# An antibody Fv against a sigma factor-like helix-turn-helix protein

The binder covers a largely helical surface on a sigma factor-like helix-turn-helix DNA-binding protein from Bacillota. A glutamate-rich stretch runs through the site, with a patch of methionine, tryptophan and histidine at one end and arginines at the other. The target's terminal loops complete the surface.

Target sequence: MDIIKSYKDLCKEIKIWKLRVETYEAEIRAIKKLAKLYGPGDVKGIDYTKPRVQESNQIGFEEALFRLHQLEEHISMHQSTIDEMEELKKEMEERIERLDGLDKKVVYMREIEGKPLREIADELGYSEIYIKKISARNPKEYT

Starting Fv, heavy chain (HC) and light chain (LC): VH: QITLKESGPTLVKPTQTLTLTCTVSGFFVQRFAMHWIRQPPGKALEWLGVINIKDDKYYNAAFMSRLTITKDNSKNQVVLTMNNMDPVDTATYYCARSRKTRLRFKYWGQGTLVTVSS VL: DIQMTQSPSSLSASVGDRVTITCKASQDIYDRLAWYQQKPGKAPKLLIYDASFRRTGVPDRFSGSGYGTDFTFTISSLQPEDIATYFCQQYYSNTLTFGQGTKLEIK

In silico complex, binder last:
């Protein structure tokens, strides 16, 4: 996550972070399902071996609500990073769209196809030094 | 909701050390480059320095002998320390967030005015 | 350090006018230039990046152009809410520098 080296890496990172959020959302749904089943003060779901602890149902339900709040905060913090990565993705796409000619070909092959500069030079019939100059005048964005 | 907020003293005497804290919410401070920028009254913005995602620090040469920028990841904070304050250092101090490259600022704190006088 | 020189330092215009502000860099900064709007008592707001790209959500009456040393910021049809000070900023060098600003007022 600390270094995004390519458009492909950025797309992979966005996927990974979205999957993490989905995991938190699944936990939220599970907790909410349990809360509907047990509700405040209605049903004992924590310790069936100690029926004398009736009042602990309220504490368990309140602990579930606290965990929901924590999960929602985690989701919000992760979503901020996802939003920044998606904005960077749009900026890369927009910059590629505004390019023409050889610059566009080099940047597309570098970013979208993920090819090393030597391979790009070979395929297009230019020296690696020349392709490096074109690549350098079109620098990548990092977060 | 992304927010940055500067806090610290608003009045400092000459020769004293200024410590300002930038508290952020809505993002992890360790995931972004964090900057300090100041604006003397009626004058241009002056970039002071940056702490990047690898904790490398870069300072404006005009201030580097007096500046320290640190992060506290557990508190989601960035701290500016500036030694030997002088009345010419009177300014509004901002923290700001950038990417690692093409250092432009989409997110700023509200700023805090620091006055340096006897 | 790269010096950024803005002109004019202040400007008065009517609603609906086309407003043009220029920024000149002391050396080639390619397209590494941003434009900010700053209203009194508030932090700068990024409008234009990489000389000519509008930040998402910025109205299309705001535009930028230029490459190298000479840059132009344009408001195509001035609105009352555009009263502010406008700054350029270069991010080509390791030391970031800002223009001195242009104060824009409505007649």
């Amino acid at each position: 996550m600390d270094i995004i080296k390519s458009y492909k890496d950025l797309c992979k990172e966005i996927k990974i972070w979205k999957l993490r959020v989905e995991t938190y959302e699944a936990e939220i749904r599970a907790i909410k399902k349990l809360a509907k089943l047990y509700g405040p003060g209605d049903v004992k779901g924590i310790d069936y071996t100690k029926p004398r602890v009736q009042e602990s149902n309220q504490i368990g339900f309140e602990e579930a609500l606290f965990r929901l709040h924590q999960l929602e905060e985690h989701i919000s913090m992760h979503q901020s990073t996802i939003d920044e990565m998606e904005e960077l993705k749009k900026e890369m796409e927009e910059r590629i769209e505004r390019l023409d000619g050889l610059d566009k070909k080099v940047v597309y092959m570098r970013e979208i196809e993920g090819k090393p500069l030597r391979e790009i030079a070979d395929e297009l019939g230019y020296s690696e030094i020349y392709i490096k100059k074109i690549s350098a005048r079109n620098p990548k964005e990092y977060t | 909701q992304i927010t940055l907020k500067e806090s610290g003293p608003t009045l400092v005497k000459p020769t004293q050390t200024l410590t300002l804290t930038c508290t952020v919410s809505g993002f992890f401070v360790q995931r972004f480059a964090m900057h300090w920028i100041r604006q003397p009254p009626g004058k241009a913005l002056e970039w002071l320095g940056v702490i990047n995602i690898k904790d490398d620090k870069y300072y404006n040469a005009a201030f580097m002998s007096r500046l320290t920028i640190t992060k506290d990841n557990s508190k989601n904070q960035v701290v500016l320390t500036m030694n030997n304050m002088d009345p010419v250092d009177t300014a509004t101090y901002y923290c700001a967030r950038s990417r690692k490259t093409r250092l432009r600022f989409k997110y700023w704190g509200q700023g805090t005015l620091v006055t340096v006088s006897s | 350090d790269i010096q950024m020189t803005q002109s004019p330092s202040s400007l008065s215009a009517s609603v609906g006018d086309r407003v043009t502000i220029t920024c000149k860099a002391s050396q080639d900064i390619y397209d590494r230039l941003a434009w900010y709007q700053q209203k009194p008592g508030k932090a700068p707001k990024l409008l234009i990046y990489d000389a000519s790209f509008r930040r998402t959500g910025v109205p299309d009456r705001f535009s930028g152009s230029g490459y190298g040393t000479d840059f132009t910021f344009t408001i195509s049809s001035l609105q009352p809410e555009d009263i502010a000070t406008y700054f350029c900023q270069q991010y080509y060098s390791n030391t970031l520098t800002f223009g001195q600003g242009t104060k824009l007022e409505i007649k």

None of these binders has been made or assayed, so every structure and binding effect is a prediction. Numbering is sequential along each chain and follows no antibody scheme. Binder residues are marked HC or LC. Each design is built on the best one so far, called the reference, and compared with it.

## The HC aromatic contact and the LC framework

Design 1 is HC F28Y/LC Y49M, and its affinity for the target is estimated to be lower than that of the reference, the starting Fv. In the reference, HC Phe28 rests against target Met77 and His78, while the framework residue LC Tyr49 lies against target Glu91. The variant has no reliable bound model, so the loss cannot be traced to either swap.

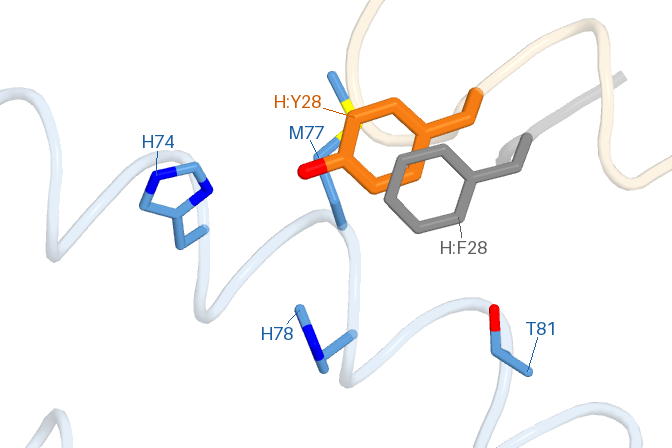
HC F28Y near target His74, Met77, His78 and Thr81, with the old side chain gray, the new one orange and target residues blue. Each close-up shows one of several predicted models, with close polar atoms joined by dashes; only those that persist from model to model count as bonds in the text.

Design 2, HC F27T/LC Y49H, honestly looks like a wash in the prediction. LC His49 keeps the tyrosine's contact with target Glu91, suggesting that another flat ring can serve here. HC position 27 only grazes the target, at Met77 and Ser80 before and Met77 and Thr81 after. HC Arg31 also picks up a contact with target Thr81. Neither swap is kept.

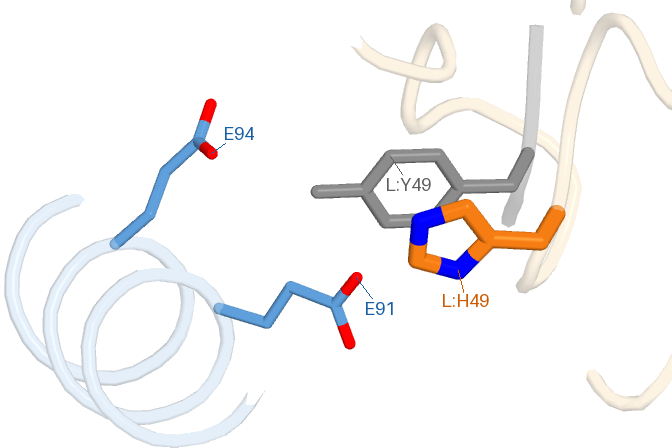
LC Y49H beside target Glu91 and Glu94.

## The acidic stretch and its flanks

As a result of HC R99N in design 3, predicted affinity decreases. HC Arg99, in CDR-H3, forms salt bridges with target Glu84 and Glu91 and leans on target Leu88. Asparagine is shorter and neutral, so it probably can neither span these glutamates nor offset their charge, though the variant's placement is too uncertain to show this. The arginine stays.

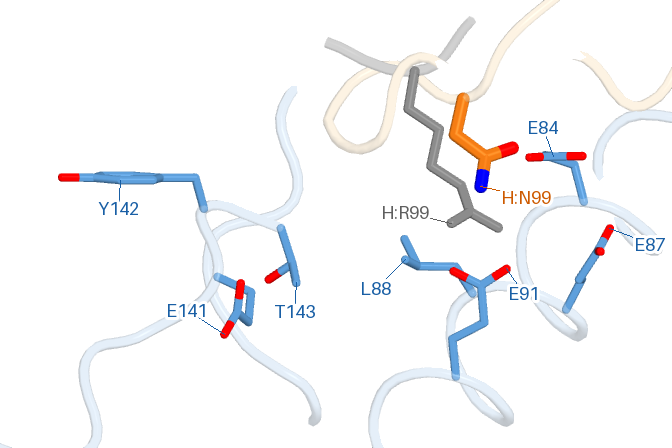
HC R99N among target residues including Glu84, Leu88, Glu91 and Glu141.

For design 4, HC R104K/LC D50L, estimated affinity is below that of the reference. HC Arg104, also in CDR-H3, pairs with target Glu91 and Glu141. LC Asp50, in CDR-L2, pairs with target Arg95 while sitting near the like charge of target Glu141. Lysine keeps the charge but lacks arginine's broad hydrogen-bonding head, and leucine cannot form a salt bridge. With no dependable pose, either swap could be responsible, and both are dropped.

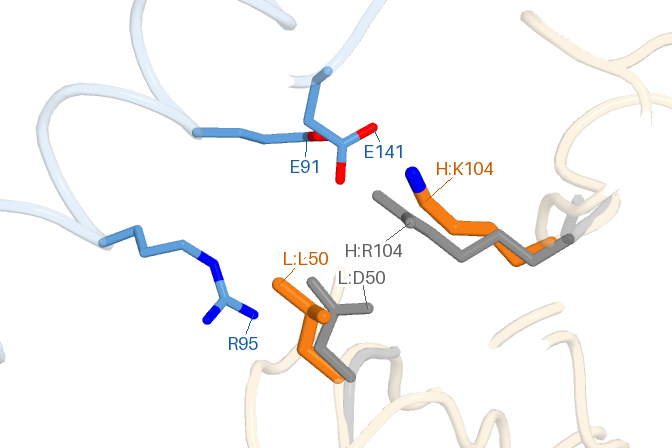
HC R104K/LC D50L laid onto the earlier design's pose, with target Glu91, Arg95 and Glu141.

Design 5, HC R104K/LC F53W, looks like a step backward in predicted binding. Besides altering the partner of target Glu91 and Glu141 again, it enlarges the CDR-L2 ring that lies across target Glu94, Arg95 and Arg98. The new contacts are unresolved. HC R104K is common to this loss and the previous one, which makes it a suspect, but neither design isolates it. The reference stands.

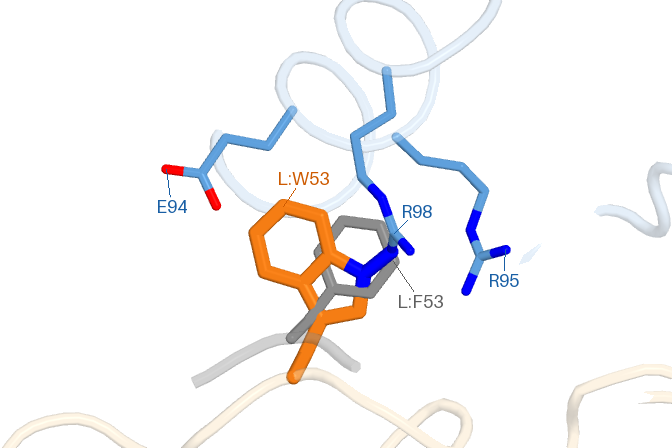
LC F53W against target Glu94, Arg95 and Arg98.

With HC F28L alone in design 6, computed affinity falls. Leucine keeps this CDR-H1 position hydrophobic but gives up the flat ring that meets target Met77 and His78. No trustworthy pose emerges, but the result suggests that shape matters here as well as hydrophobicity: aromatic rings pair well with methionine sulfur and with histidine. HC Phe28 is retained.

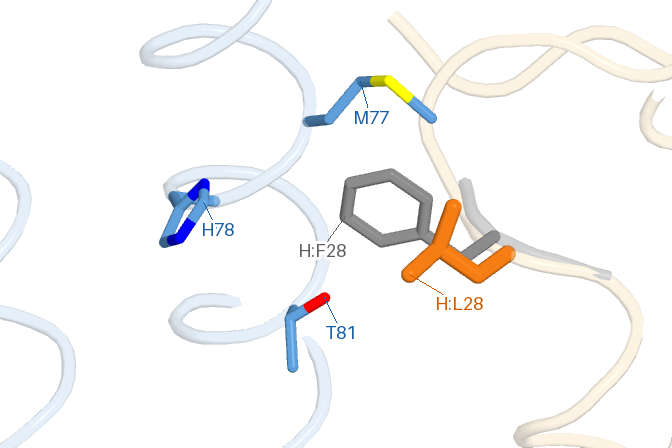
HC F28L beside target Met77, His78 and Thr81.

The LC S52V/F53H variant, design 7, is estimated to bind far more weakly than the reference. LC Ser52 hydrogen-bonds to target Arg98, and LC Phe53 covers target Glu94, Arg95 and Arg98, whose long side chains offer nonpolar surface below their charged tips. Valine has no hydroxyl, and histidine is smaller and more polar than phenylalanine. The discarded variant cannot be placed with confidence, so either change or both may explain the drop.

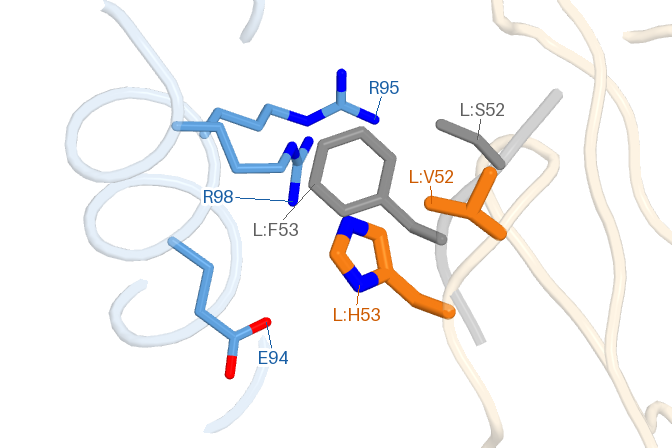
LC S52V/F53H with target Glu94, Arg95 and Arg98.

## Around the target's terminal loops

Design 8, HC R31L/R102S, looks like an improvement in the prediction. In CDR-H1, HC Leu31 keeps the arginine's contacts with target Met1 and Trp17 but gives up its salt bridge to target Asp2. In CDR-H3, HC Arg102 pairs with target Glu141 but sits close to target Arg95, whereas the serine has no steady contact in this model. LC Arg32 now approaches target Arg95.

A better match to the nonpolar patch or relief of repulsion at HC position 102 could account for the gain, and the design does not separate them. Both swaps enter the reference.

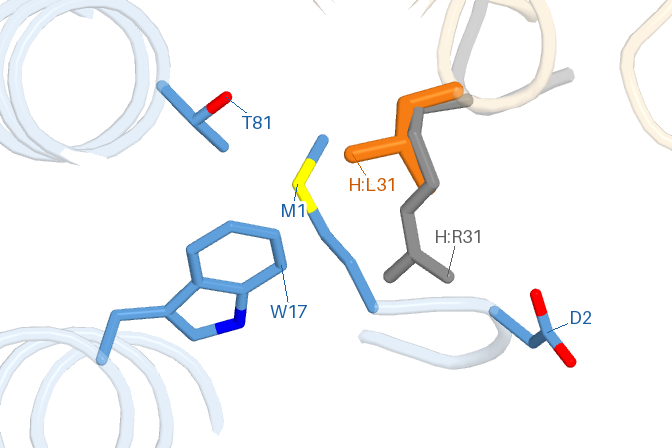
HC R31L near target Met1, Asp2, Trp17 and Thr81.

As a result of LC R32S in design 9, modelled affinity decreases. This CDR-L1 arginine lies near target Arg95 but also forms a salt bridge with target Glu141. Serine makes no lasting contact, while elsewhere HC Ile2 settles against target Ser80. The salt bridge appears to be worth more than the nearby repulsion costs, and LC Arg32 stays.

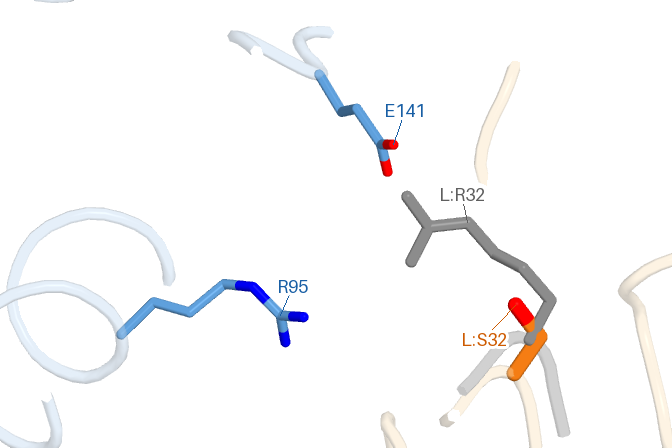
LC R32S with target Arg95 and Glu141.

## Along the central helix

The affinity of design 10, HC I53E/LC Y49K, is estimated to be lower than that of the reference. HC Ile53, in CDR-H2, has no steady target contact in the current reference, while LC Tyr49 still lies against target Glu91. A lysine might seem a natural partner for that glutamate, but it sacrifices the ring. Without a credible pose, that loss cannot be separated from the added HC charge. Neither swap is kept.

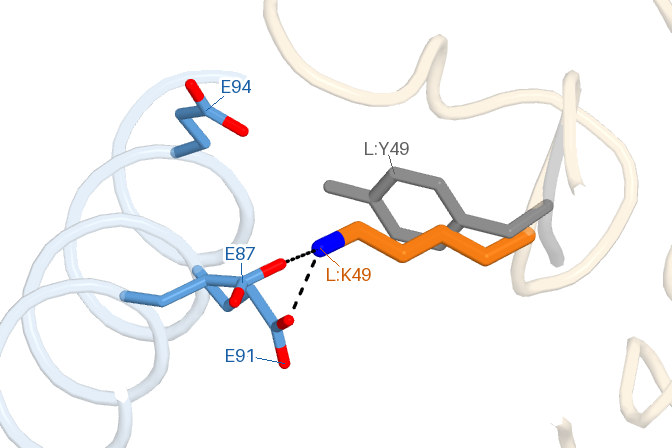
LC Y49K near target Glu87, Glu91 and Glu94.

Design 11, HC G26Y, looks like a step forward in computed affinity. Glycine and tyrosine make the same backbone hydrogen bond from CDR-H1 to target Ser80, and HC Thr101 loses a contact with target Thr143, so the contacts do not explain the gain. Replacing a flexible glycine may help the loop hold its shape. HC Tyr26 is carried forward.

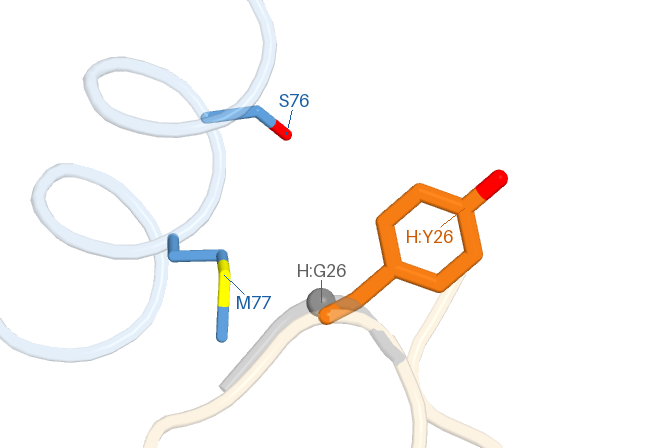
HC G26Y beside target Ser76 and Met77.

## The Met1 and Trp17 patch of the target

With HC L31Q in design 12, predicted affinity drops. In the reference, HC Leu31 sits against target Trp17, whereas glutamine touches target Met1 instead. A polar amide is probably a poorer partner for the indole ring than a branched hydrocarbon, and the swap is set aside.

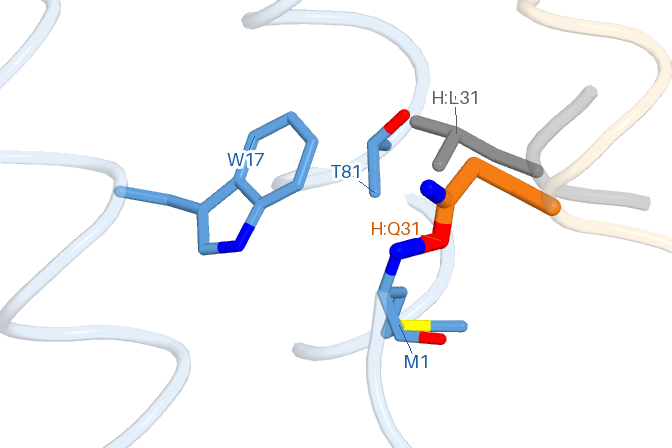
HC L31Q with target Met1, Trp17 and Thr81.

For design 13, HC L31F, affinity is estimated to be lower than the reference's. Phenylalanine keeps the contact with target Trp17 and also reaches target Met1, so the contacts alone do not account for the loss. Taken with the glutamine result, this suggests a preference for a nonpolar side chain of moderate size. HC Leu31 remains.

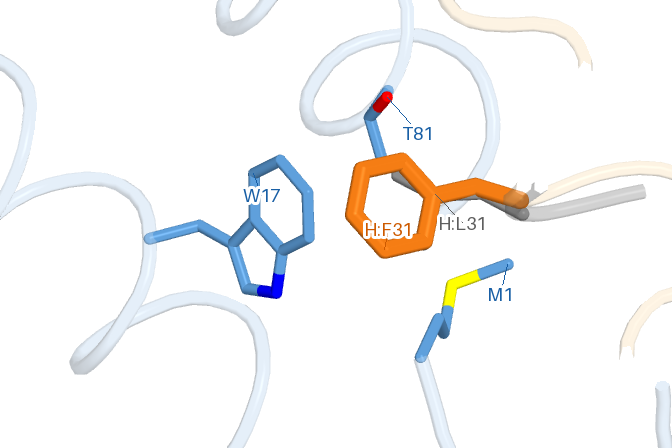
HC L31F with target Met1, Trp17 and Thr81.

## The rim and center of the interface

Design 14, HC I53P/LC D50F, honestly looks like a wash for predicted binding. HC Ile53 touches target Asp2 in this reference, and proline loses that contact. LC Phe50 lies against target Arg95 and Glu141, replacing both the aspartate's attraction to the former and its repulsion from the latter. These effects may roughly cancel. The reference is unchanged.

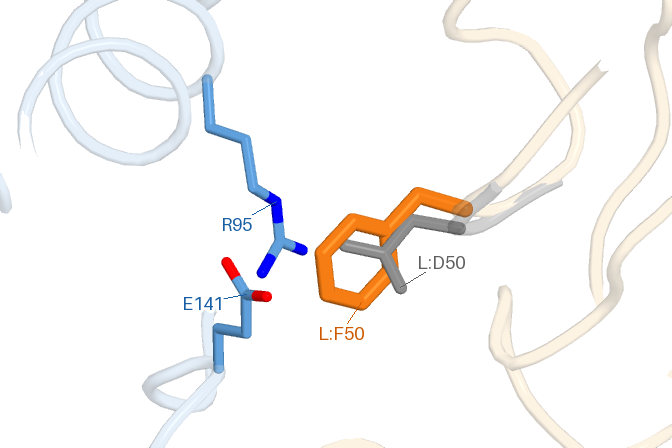
LC D50F beside target Arg95 and Glu141.

As a result of HC V29L/K100N in design 15, computed affinity increases. HC position 29, in CDR-H1, makes no steady target contact with either side chain. In CDR-H3, HC Lys100 rests on target Ile3, while the asparagine only brushes target Thr143. The contacts offer no clear explanation, although either swap might adjust the shape of its loop. Both join the reference.

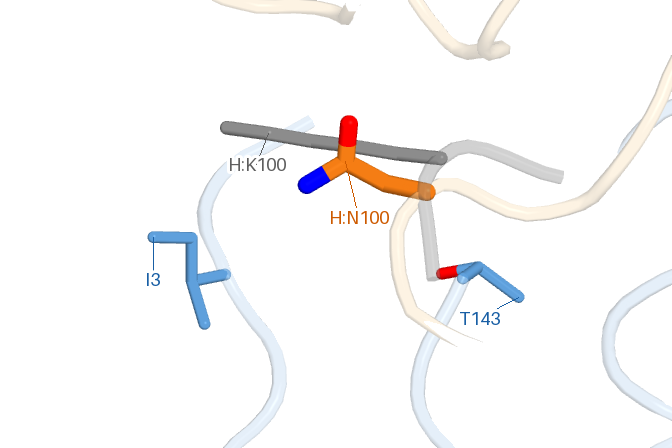
HC K100N near target Ile3 and Thr143.

The HC F28N variant, design 16, has a lower estimated affinity than the reference. HC Phe28 now nestles against target Trp17, Met77 and His78, whereas asparagine merely skims target Met77. The small polar side chain seems to leave the patch uncovered, consistent with the ring preference suggested by HC F28L. Phenylalanine stays.

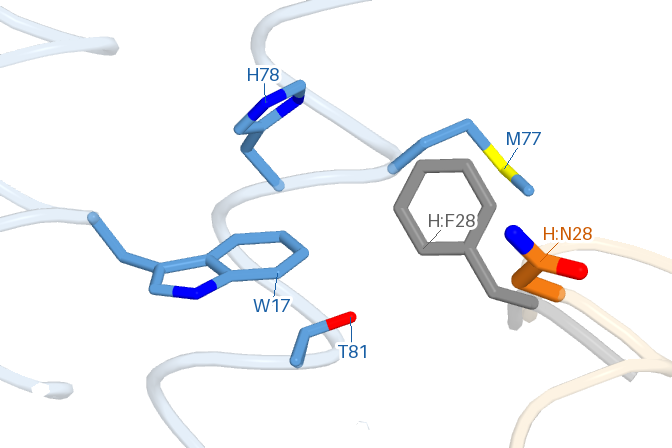
HC F28N with target Trp17, Met77, His78 and Thr81.

Design 17, HC R99Y, looks like a large step backward in the prediction. In the reference, HC Arg99 forms salt bridges with target Glu84, Glu91 and Glu141 and contacts target Leu88 and Thr143. The tyrosine variant has no convincing bound model and is dropped. Since both a small and a large neutral residue lose here, the position probably needs positive charge on a long, flexible side chain.

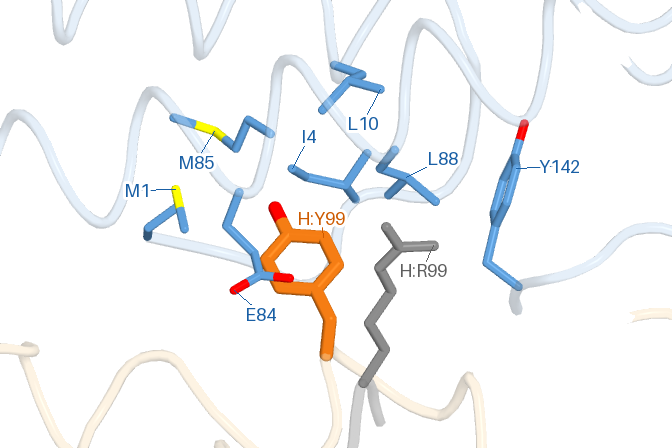
HC R99Y among target residues including Glu84, Met85, Leu88 and Tyr142.

## The whole interface

The best design overall is design 15, which carries HC G26Y/V29L/R31L/K100N/R102S and an unchanged LC. It is predicted to bind far better than the starting Fv, with moderate confidence in the modelled interface.

Final Fv: VH: QITLKESGPTLVKPTQTLTLTCTVSYFFLQLFAMHWIRQPPGKALEWLGVINIKDDKYYNAAFMSRLTITKDNSKNQVVLTMNNMDPVDTATYYCARSRNTSLRFKYWGQGTLVTVSS VL: DIQMTQSPSSLSASVGDRVTITCKASQDIYDRLAWYQQKPGKAPKLLIYDASFRRTGVPDRFSGSGYGTDFTFTISSLQPEDIATYFCQQYYSNTLTFGQGTKLEIK

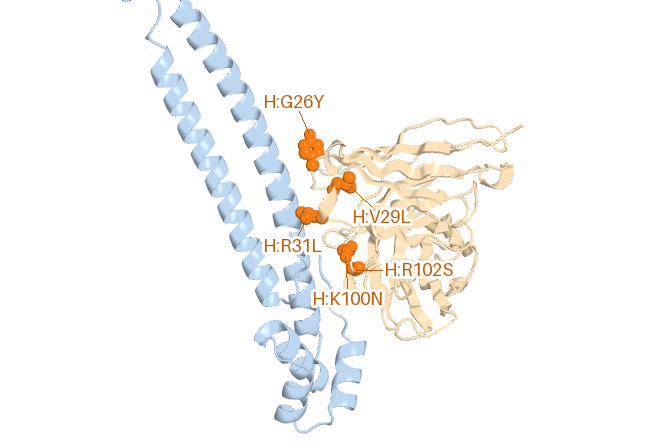
The final complex, with the target pale blue, the binder pale orange and side chains that differ from the start as orange spheres.

The predictions favor positive side chains facing the target's glutamates. HC Arg97, Arg99, Arg104 and Lys106 together engage target Glu84, Glu87, Glu91 and Glu141, with LC Arg32 also pairing with the last of these. Single swaps support HC Arg99 and LC Arg32 most directly. Small polar residues hold the target's C-terminal loop in the final model, where HC Thr101 hydrogen-bonds to the backbone of target Tyr142 and HC Ser102 to target Glu141.

At the nonpolar end, the predictions favor phenylalanine at HC 28 and leucine at HC 31, along with tyrosine over glycine at HC 26. At the basic end, they favor keeping LC Ser52 and Phe53 together against target Arg98 and its neighbors. LC Asp31 and Asp50 pair with target Arg95, though paired swaps suggest that LC 50 tolerates phenylalanine and LC 49 histidine.

The changes to avoid, by these predictions, are neutralizing HC Arg99 or LC Arg32, removing the ring at HC 28, making HC 31 polar or bulkier, and giving up the LC Ser52 and Phe53 pair.